Designing a nanobody against a Streptomyces phosphopantetheinyl transferase

A tryptophan on a helix marks this site, its broad ring offering a nonpolar surface among valines, acidic side chains and a short loop. It belongs to our target, a 4'-phosphopantetheinyl transferase family protein from Streptomyces. All structures and binding effects described here are computed, not measured.

Target sequence: MHFSVSRSADLCLLAFARAAVGVDVERWAAPEVVADVGESLHPLERAALDACPPVRRPAAFARVWTRKEAYLKGLGTGLGRAPHLDHLGISTYGARPVPGWAVSDVAAGVGYAAAVVVAERH

Starting nanobody: QVQLQESGGGLVQPGGSLRLSCAASGTTISENLMGWYRQAPGKERELVASIYSWGYIDYAESVEGRFTISRDNVKNTLYLQMNSLKPEDTAMYYCRDLNTGSWGQGTQVTVSS

Predicted starting complex, target first:
């Protein structure tokens, strides 16, 4: 049995799975944090975020960021994997496919984004 | 409420070392993106080192090789080891939790010949 936990503001998410699992929940960040951290995204994610209307940009950032945090937590890399190496996308219709992992957005309420990532069984 | 308290600043000679600490409460630093910013007189705050929840570390080019960010998840404390200090490293240094946007009050580092 594997588990993952994430906290943001007044929310806490806990995920359990029979395979490696990561979960993340994030309150939407201030614009300057979006700018600072957005520099570390995959180039195509950065381009998509930059093309997003400013009013929608905090939500889009939180969506891609929670997918990426959940994924990288699920991977459990010892030295830390750079966040620009994987392209998870910003689409509201779901994450871009990642080989070996199921990435799902989780409804967490207004002003939050959340995602869960589970390793696919072989 | 998130609270961040920096310590360890001071006056050092060029080539010296300092270790900054940031004690955190109301947040779990191992779950968040944590960073050290600095602000020199007359300049904007700049991110100099960051550590991601999964362990990835990124440094500004101006400090890479000289500064080391680390954390103690048991003590819930973020560190910045600063070696080979230069006069241009003189600044107020701030700890930040980038997930919450919270700042510490800052600790002054002065590198003077």
């Amino acid at each position: 049995m594997h588990f993952s936990v994430s906290r943001s503001a007044d929310l806490c998410l806990l995920a359990f799975a029979r395979a490696a699992v990561g979960v993340d929940v994030e309150r939407w960040a201030a614009p300057e944090v979006v700018a600072d951290v957005g520099e570390s995204l995959h180039p195509l994610e950065r381009a998509a975020l930059d093309a997003c209307p400013p009013v929608r940009r905090p939500a889009a950032f939180a969506r891609v960021w929670t997918r990426k945090e959940a994924y990288l937590k699920g991977l459990g890399t010892g030295l830390g994997r750079a966040p620009h190496l994987d392209h998870l996308g910003i689409s509201t219709y779901g994450a871009r496919p990642v080989p070996g992992w199921a990435v799902s957005d989780v409804a967490a309420g207004v002003g939050y984004a959340a995602a869960v990532v589970v390793a696919e069984r072989h | 409420q998130v609270q961040l308290q920096e310590s360890g600043g001071g006056l050092v000679q060029p080539g010296g070392s300092l270790r900054l600490s940031c004690a955190a409460s109301g947040t779990t630093i191992s779950e968040n993106l944590m960073g050290w910013y600095r602000q020199a007189p007359g300049k904007e705050r700049e991110l100099v080192a960051s550590i991601y929840s999964w362990g990835y570390i990124d440094y500004a080019e101006s400090v890479e090789g000289r500064f080391t960010i680390s954390r103690d998840n048991v003590k819930n404390t973020l560190y910045l080891q600063m070696n080979s200090l230069k006069p241009e490293d003189t600044a107020m240094y701030y700890c930040r939790d980038l997930n919450t946007g919270s700042w510490g009050q800052g600790t002054q580092v002065t590198v003077s010949s």

Numbering is sequential along each chain, not by antibody convention. At the start, the binder's Trp54, in CDR2, lies against target Trp65, Glu69, Leu72, Gly80 and Pro83 and hydrogen-bonds to the Arg81 backbone. Each step alters the best design so far. Changed residues are always the binder's, and the partners they touch are the target's.

Step 1 is Glu31Arg/Leu33Asp/Tyr56Leu. In CDR1, Glu31 forms a salt bridge with Arg7 and Leu33 touches Val37; in CDR2, Tyr56 covers the target's Gly80 to Pro83 stretch. For predicted binding, this is a large setback. No reliable pose emerges, perhaps partly because Arg31 would repel Arg7.

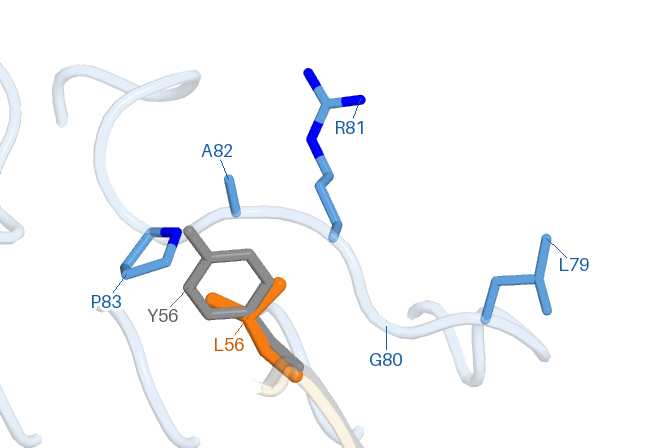
Tyr56Leu overlaid on the earlier pose near target Leu79 to Pro83, with the old side chain gray, the new orange and the target blue. The close-ups each come from a single predicted structure, whose polar contacts are dashed; only those that persist from model to model count as bonds in the text.

Step 2, Leu33Phe/Tyr56Trp, enlarges the side chains on Val37 and that same stretch. Binding is expected to stay about level, so neither is kept. Phe33 adds contact with Trp65 and Trp56 retains the tyrosine's partners, but binder Tyr37 loses its hydrogen bond to Asp36, so gains and losses may cancel.

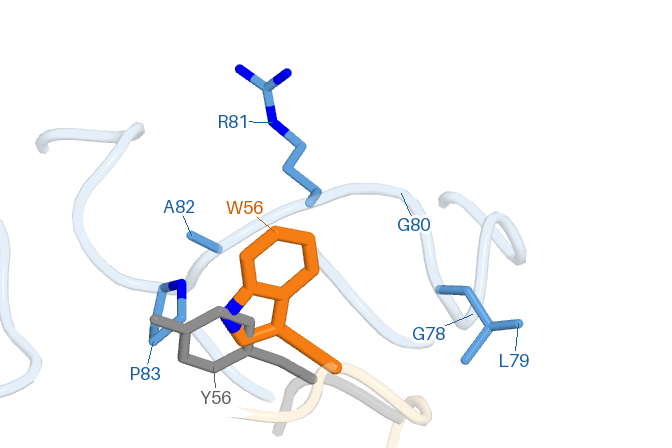
Tyr56Trp beside target Gly78 to Pro83.

Step 3, Leu33Phe/Tyr56Asn/Arg96Thr, revisits both contacts and replaces the CDR3 arginine paired with Glu32. Modelled affinity trails that of the starting design. The binder's placement is uncertain; losing both a ring and a salt bridge is a plausible cause.

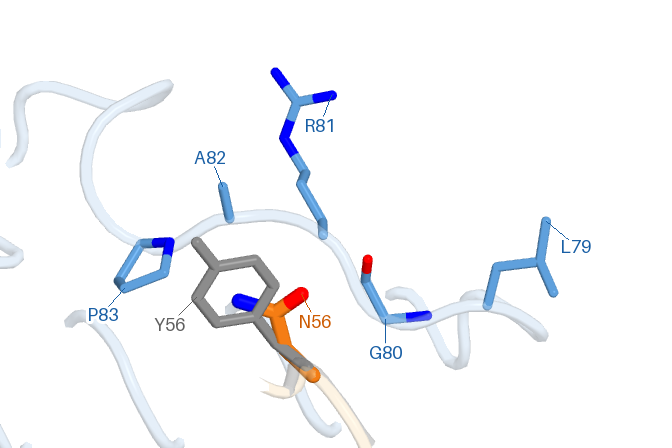
Tyr56Asn overlaid on the earlier pose near target Leu79 to Pro83.

Step 4 is Ser53Phe/Leu98Ile. Ser53, in CDR2, hydrogen-bonds to Glu69, and Leu98, in CDR3, touches Val33. Predicted affinity goes down. Without a dependable structure, we can only suspect that one or both new shapes fit poorly.

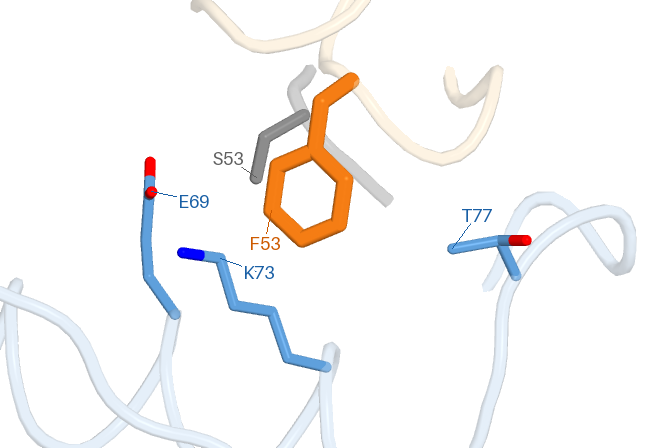
Ser53Phe with target Glu69, Lys73 and Thr77.

Step 5, Glu31Pro/Ser53Ala/Trp54Phe, alters the partners of Arg7, Glu69 and the Trp65 patch. Incorporating it is predicted to reduce affinity sharply, and no clear pose results. Phenylalanine is smaller than tryptophan and lacks its hydrogen-bond donor, though the other changes may matter as much.

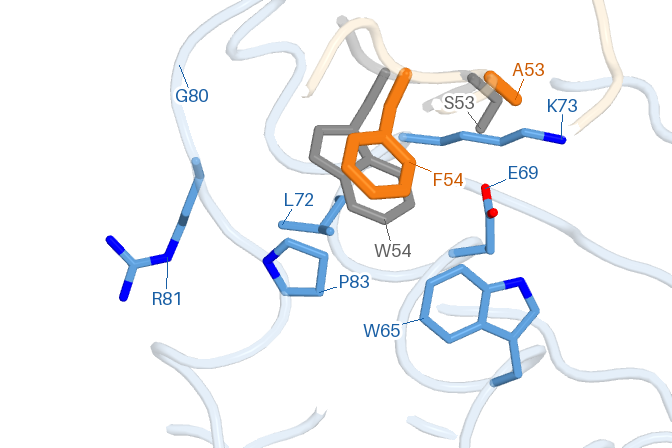
Trp54Phe and Ser53Ala with target Trp65, Glu69, Leu72 and Arg81.

Step 6, Ser53Asn/Tyr56Leu/Leu98Gln, changes the residues on Glu69, the Gly80 stretch and Val33. In computed binding, it is a long way backward. The pose is unresolved, possibly because an aromatic face is gone and a polar amide now meets valine.

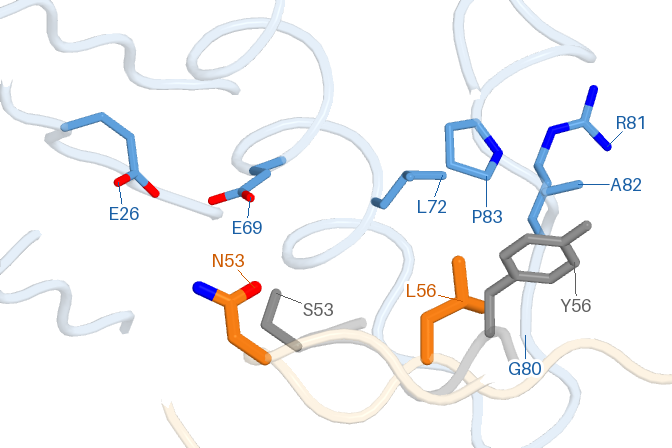
Tyr56Leu and Ser53Asn with target Glu69, Leu72 and Gly80 to Pro83.

Step 7 is Thr28Ile/Leu33Lys/Ser53Ile. Thr28, in CDR1, has no steady partner, while Leu33 touches Val37 and Ser53 bonds to Glu69. Binding is expected to increase, and all three are carried forward. Ile28 rests against Arg7, Lys33 keeps Val37 and hydrogen-bonds to Ser40, and Ile53 lies along Glu69 and Lys73. Binder Arg96 switches from Glu32 to Asp36. Charged side chains have hydrocarbon stems, and covering them with isoleucine may help, although no change is tested alone.

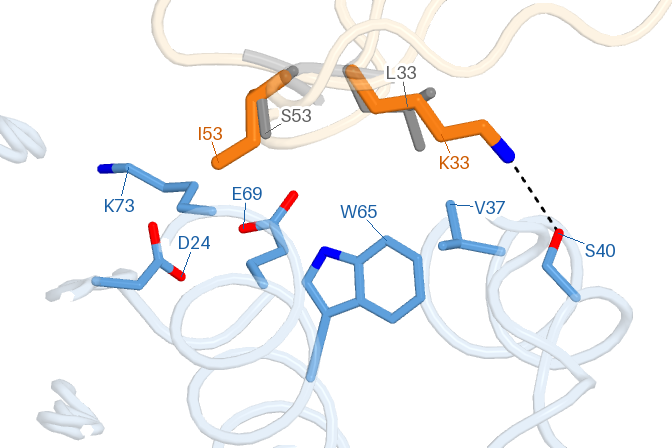
Leu33Lys and Ser53Ile with target Val37, Ser40, Glu69 and Lys73.

Step 8, Glu31Lys/Arg96Phe/Gly101Tyr, replaces the partners of Arg7 and Asp36, plus a CDR3 glycine that grazes Val33. Computed affinity falls far below that of the best design so far. No settled pose appears, probably because two salt bridges are removed.

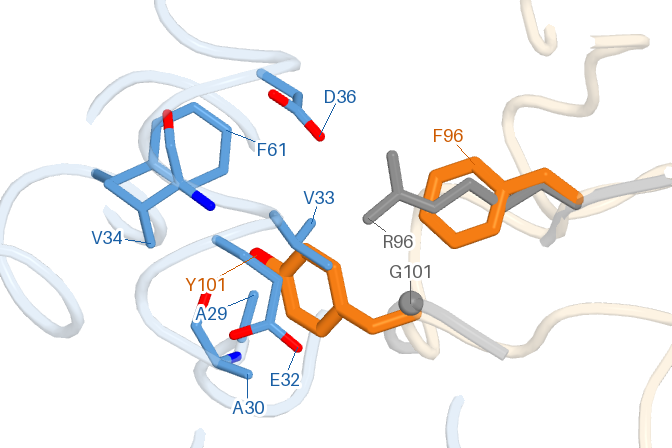
Gly101Tyr and Arg96Phe overlaid on the earlier pose near target Glu32, Val33 and Asp36.

Step 9, Glu31His/Arg96Gly/Thr100Ile, changes the same charged residues and a CDR3 threonine that brushes Val33. Predicted affinity drops steeply, again without a trustworthy pose. Neither charge is reversed here, which suggests that simply removing them is costly.

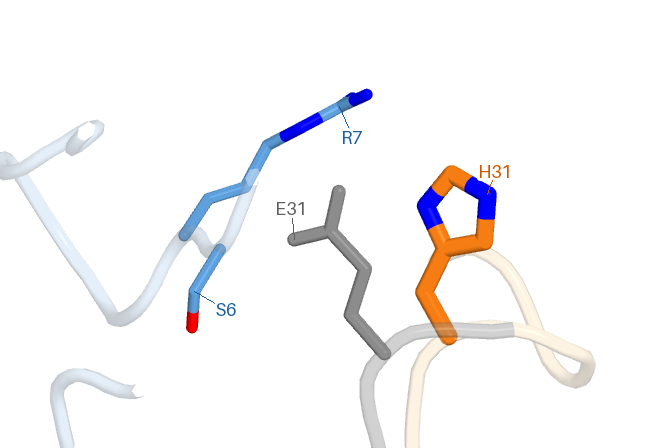
Glu31His with target Ser6 and Arg7.

Step 10 is Glu31Gln/Tyr52Arg/Tyr56Arg. Besides the partners of Arg7 and the Gly80 stretch, it changes CDR2's Tyr52, which bonds to Ser40 and touches Trp65 and Pro83. It is predicted to reduce affinity greatly. The binder cannot be placed reliably; flexible, charged arginines may substitute poorly for rings.

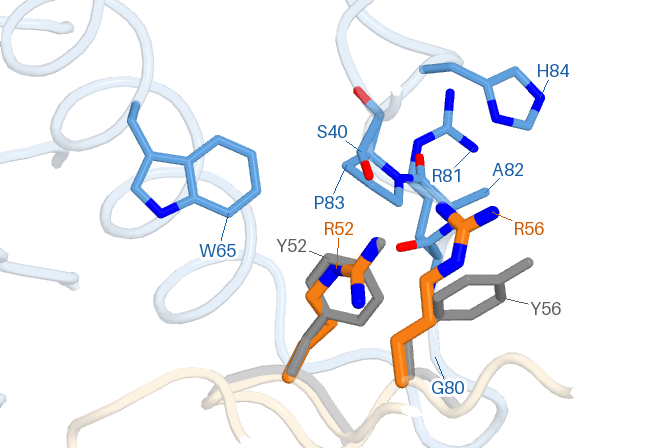
Tyr56Arg and Tyr52Arg overlaid on the earlier pose near target Ser40, Trp65, Arg81 and Pro83.

Step 11, Tyr52Phe/Arg96Lys, makes conservative swaps opposite Ser40 and Asp36. In terms of modelled binding, it loses ground. Phe52 keeps the packing but cannot bond to Ser40, Lys96 still pairs with Asp36, and binder Asn99 loses its hydrogen bond to Glu26. These polar losses may add up.

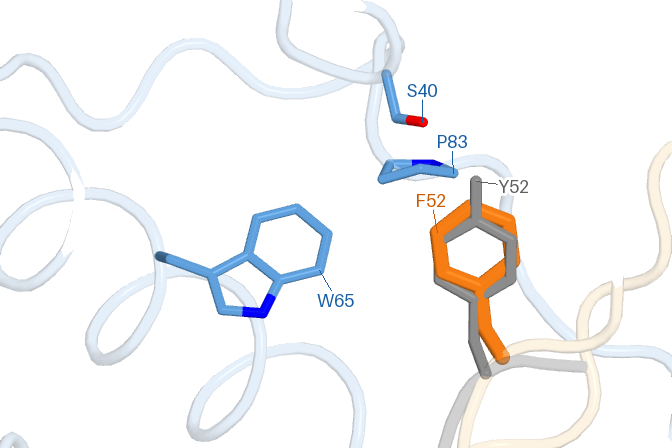
Tyr52Phe with target Ser40, Trp65 and Pro83.

Step 12, Arg96Lys/Asn99Ile/Gly101Phe, changes CDR3 where it meets Asp36, Glu26 and, lightly, Val33. Binding is expected to decrease greatly. Lys96 holds the salt bridge and Phe101 lies against Glu32 and Val33, but Ile99 only skims Glu26, and binder Lys33 and Leu98 both leave Val37. The added bulk may disturb neighbouring contacts.

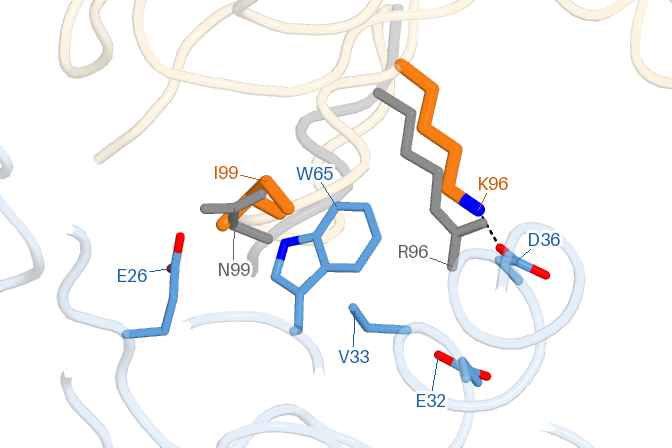
Asn99Ile and Arg96Lys with target Glu26, Val33 and Asp36.

Step 13 is Tyr56Trp/Ile57Leu, in CDR2. Tyr56 covers Gly80 to Pro83, whereas Ile57 has no steady partner. Predicted affinity exceeds that of the best design so far, and both changes are kept. Trp56 spans the same stretch and also reaches Ser40, while Leu57 makes no lasting contact. Binder Lys33 and Tyr52 give up their bonds to Ser40, Lys33 now pairs with Glu26 and touches Trp65, and binder Tyr37 bonds to Asp36. The larger ring may encourage this rearrangement, but it brought no net gain in step 2, so its companions probably matter.

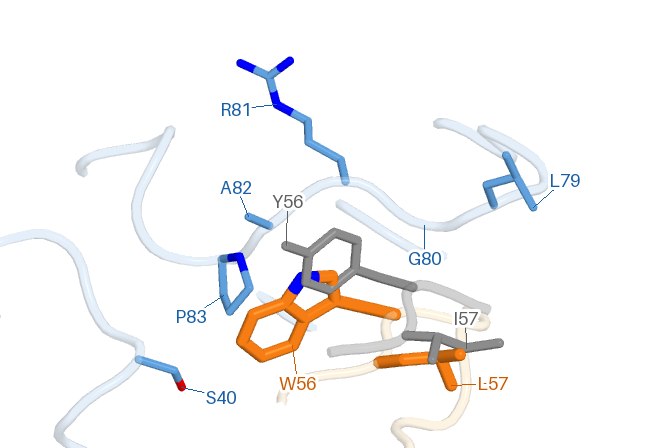
Tyr56Trp and Ile57Leu with target Ser40 and Leu79 to Pro83.

Step 14 is Ile53Lys/Asn99Tyr. Ile53 rests on Glu69, and Asn99 now only grazes Glu26. Predicted affinity goes far down, with no convincing pose. Lysine might pair with Glu69, but it would also approach target Lys73, and the tyrosine may be too large.

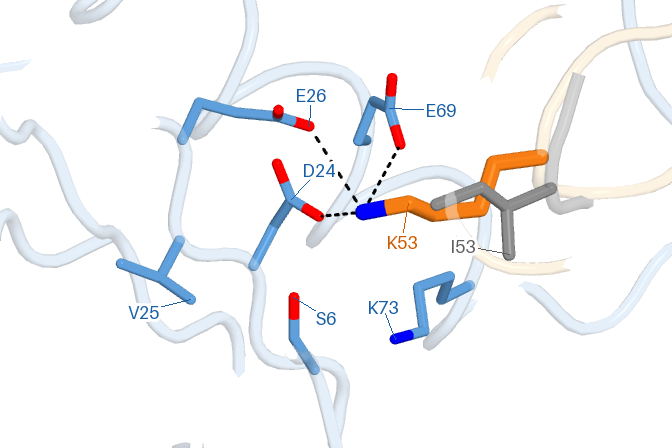
Ile53Lys with target Asp24, Glu26, Glu69 and Lys73.

Step 15, Glu31Gln/Gly55Trp, changes the partner of Arg7 and a CDR2 glycine that brushes Leu79 and Gly80. Incorporating it is expected to cut affinity severely. The pose is uncertain; the lost charge, crowding against the target loop, or both could be responsible.

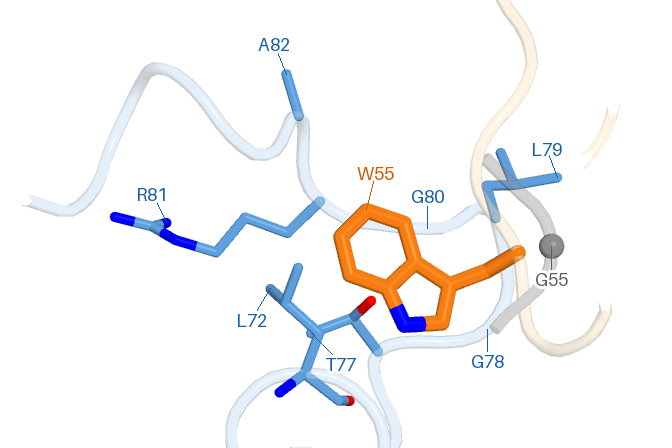
Gly55Trp overlaid on the earlier pose near target Leu72 and Thr77 to Ala82.

Step 16 is Ile28Glu/Tyr52Val/Arg96Lys. Here Ile28 just reaches Arg7, Tyr52 sits on Val37 and Trp65, and Arg96 is back with Glu32. For computed binding, this is a major loss. No firm pose is found, and valine is probably too short to replace the ring.

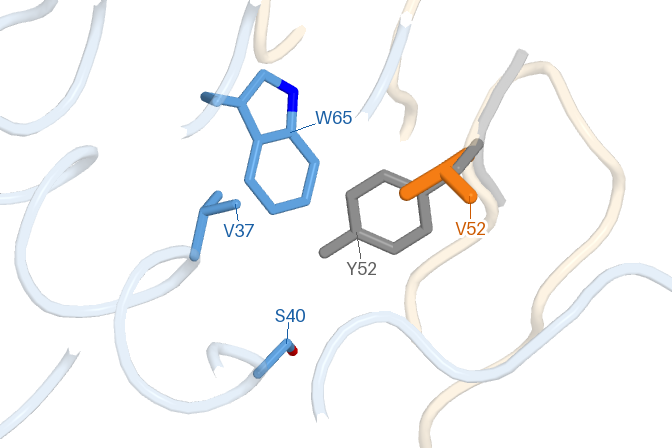
Tyr52Val with target Val37, Ser40 and Trp65.

Step 17, Asn32His/Asp58Ser/Gly101Ser, changes one residue in each CDR, none in steady contact. Binding is expected to rise, and all three are carried forward. Ser101 hydrogen-bonds to the Ala30 backbone, His32 lightly touches Arg7, and Ser58 has no stable partner. The new bond is a plausible contributor, but the three effects cannot be separated.

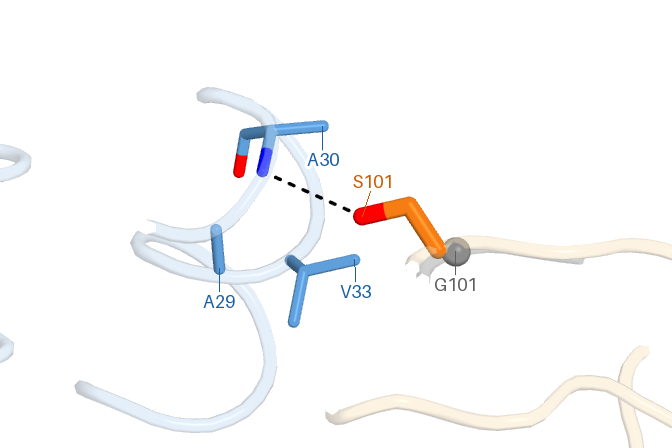
Gly101Ser with target Ala29, Ala30 and Val33.

Step 18 is Gly55Pro/Arg96Tyr/Asn99Gly. Gly55 and Asn99 skim Gly80 and Glu26 respectively, and Arg96 pairs with Glu32. Modelled affinity lags far behind that of the best design so far. Placement is unreliable, perhaps because the salt bridge disappears and proline constrains CDR2.

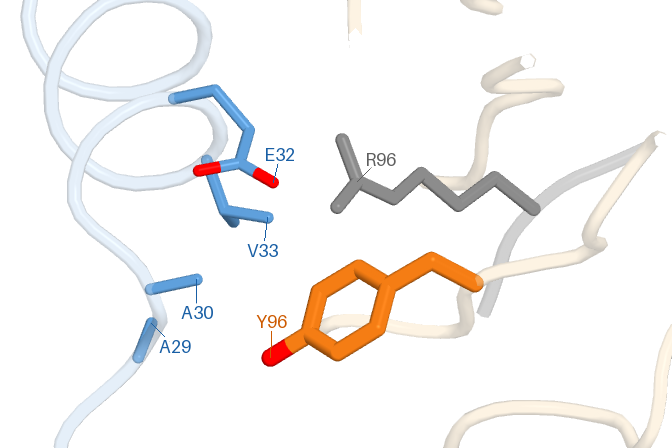
Arg96Tyr with target Ala30, Glu32 and Val33.

Step 19, Glu31Asp/Leu98Asn, changes the partners of Arg7 and Val33. Predicted affinity falls sharply, with no dependable pose. Aspartate keeps the charge but may lack the reach, and asparagine is probably a poor match for valine.

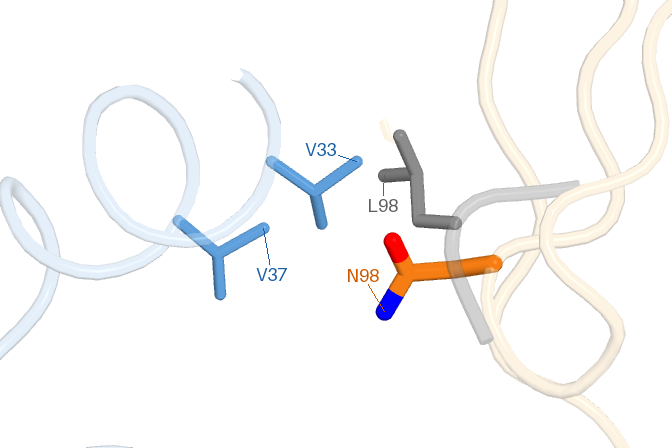
Leu98Asn with target Val33 and Val37.

The best design overall comes from step 17 and combines Thr28Ile/Asn32His/Leu33Lys/Ser53Ile/Tyr56Trp/Ile57Leu/Asp58Ser/Gly101Ser. It is predicted to bind far better than the start, with a confidently modelled interface.

Final sequence: QVQLQESGGGLVQPGGSLRLSCAASGTIISEHKMGWYRQAPGKERELVASIYIWGWLSYAESVEGRFTISRDNVKNTLYLQMNSLKPEDTAMYYCRDLNTSSWGQGTQVTVSS

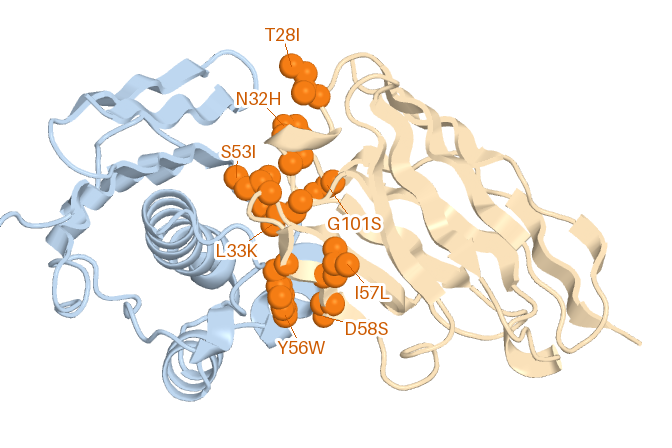
The final complex, with the target pale blue, the binder pale orange and side chains that differ from the start as orange spheres.

Against this target, the predictions favor an aromatic, nonpolar CDR2: Tyr52 and Trp54 on target Trp65, Trp56 along Gly80 to Pro83, and Ile53 against Glu69 and Lys73. Around it they favor matched charges, with binder Glu31, Lys33 and Arg96 meeting target Arg7, Glu26 and Glu32. Binder Leu98 supplies a nonpolar partner for Val33, while framework Tyr37 and the small Ser101 offer hydrogen bonds to Asp36 and the Ala30 backbone.

Because every step combines changes, the warnings apply most securely to those combinations. The predictions disfavor replacing binder Glu31 or Arg96, even with the same charge, removing the rings at 52 and 56, shrinking Trp54, making 98 polar, or putting bulky side chains at 55, 99 and 101.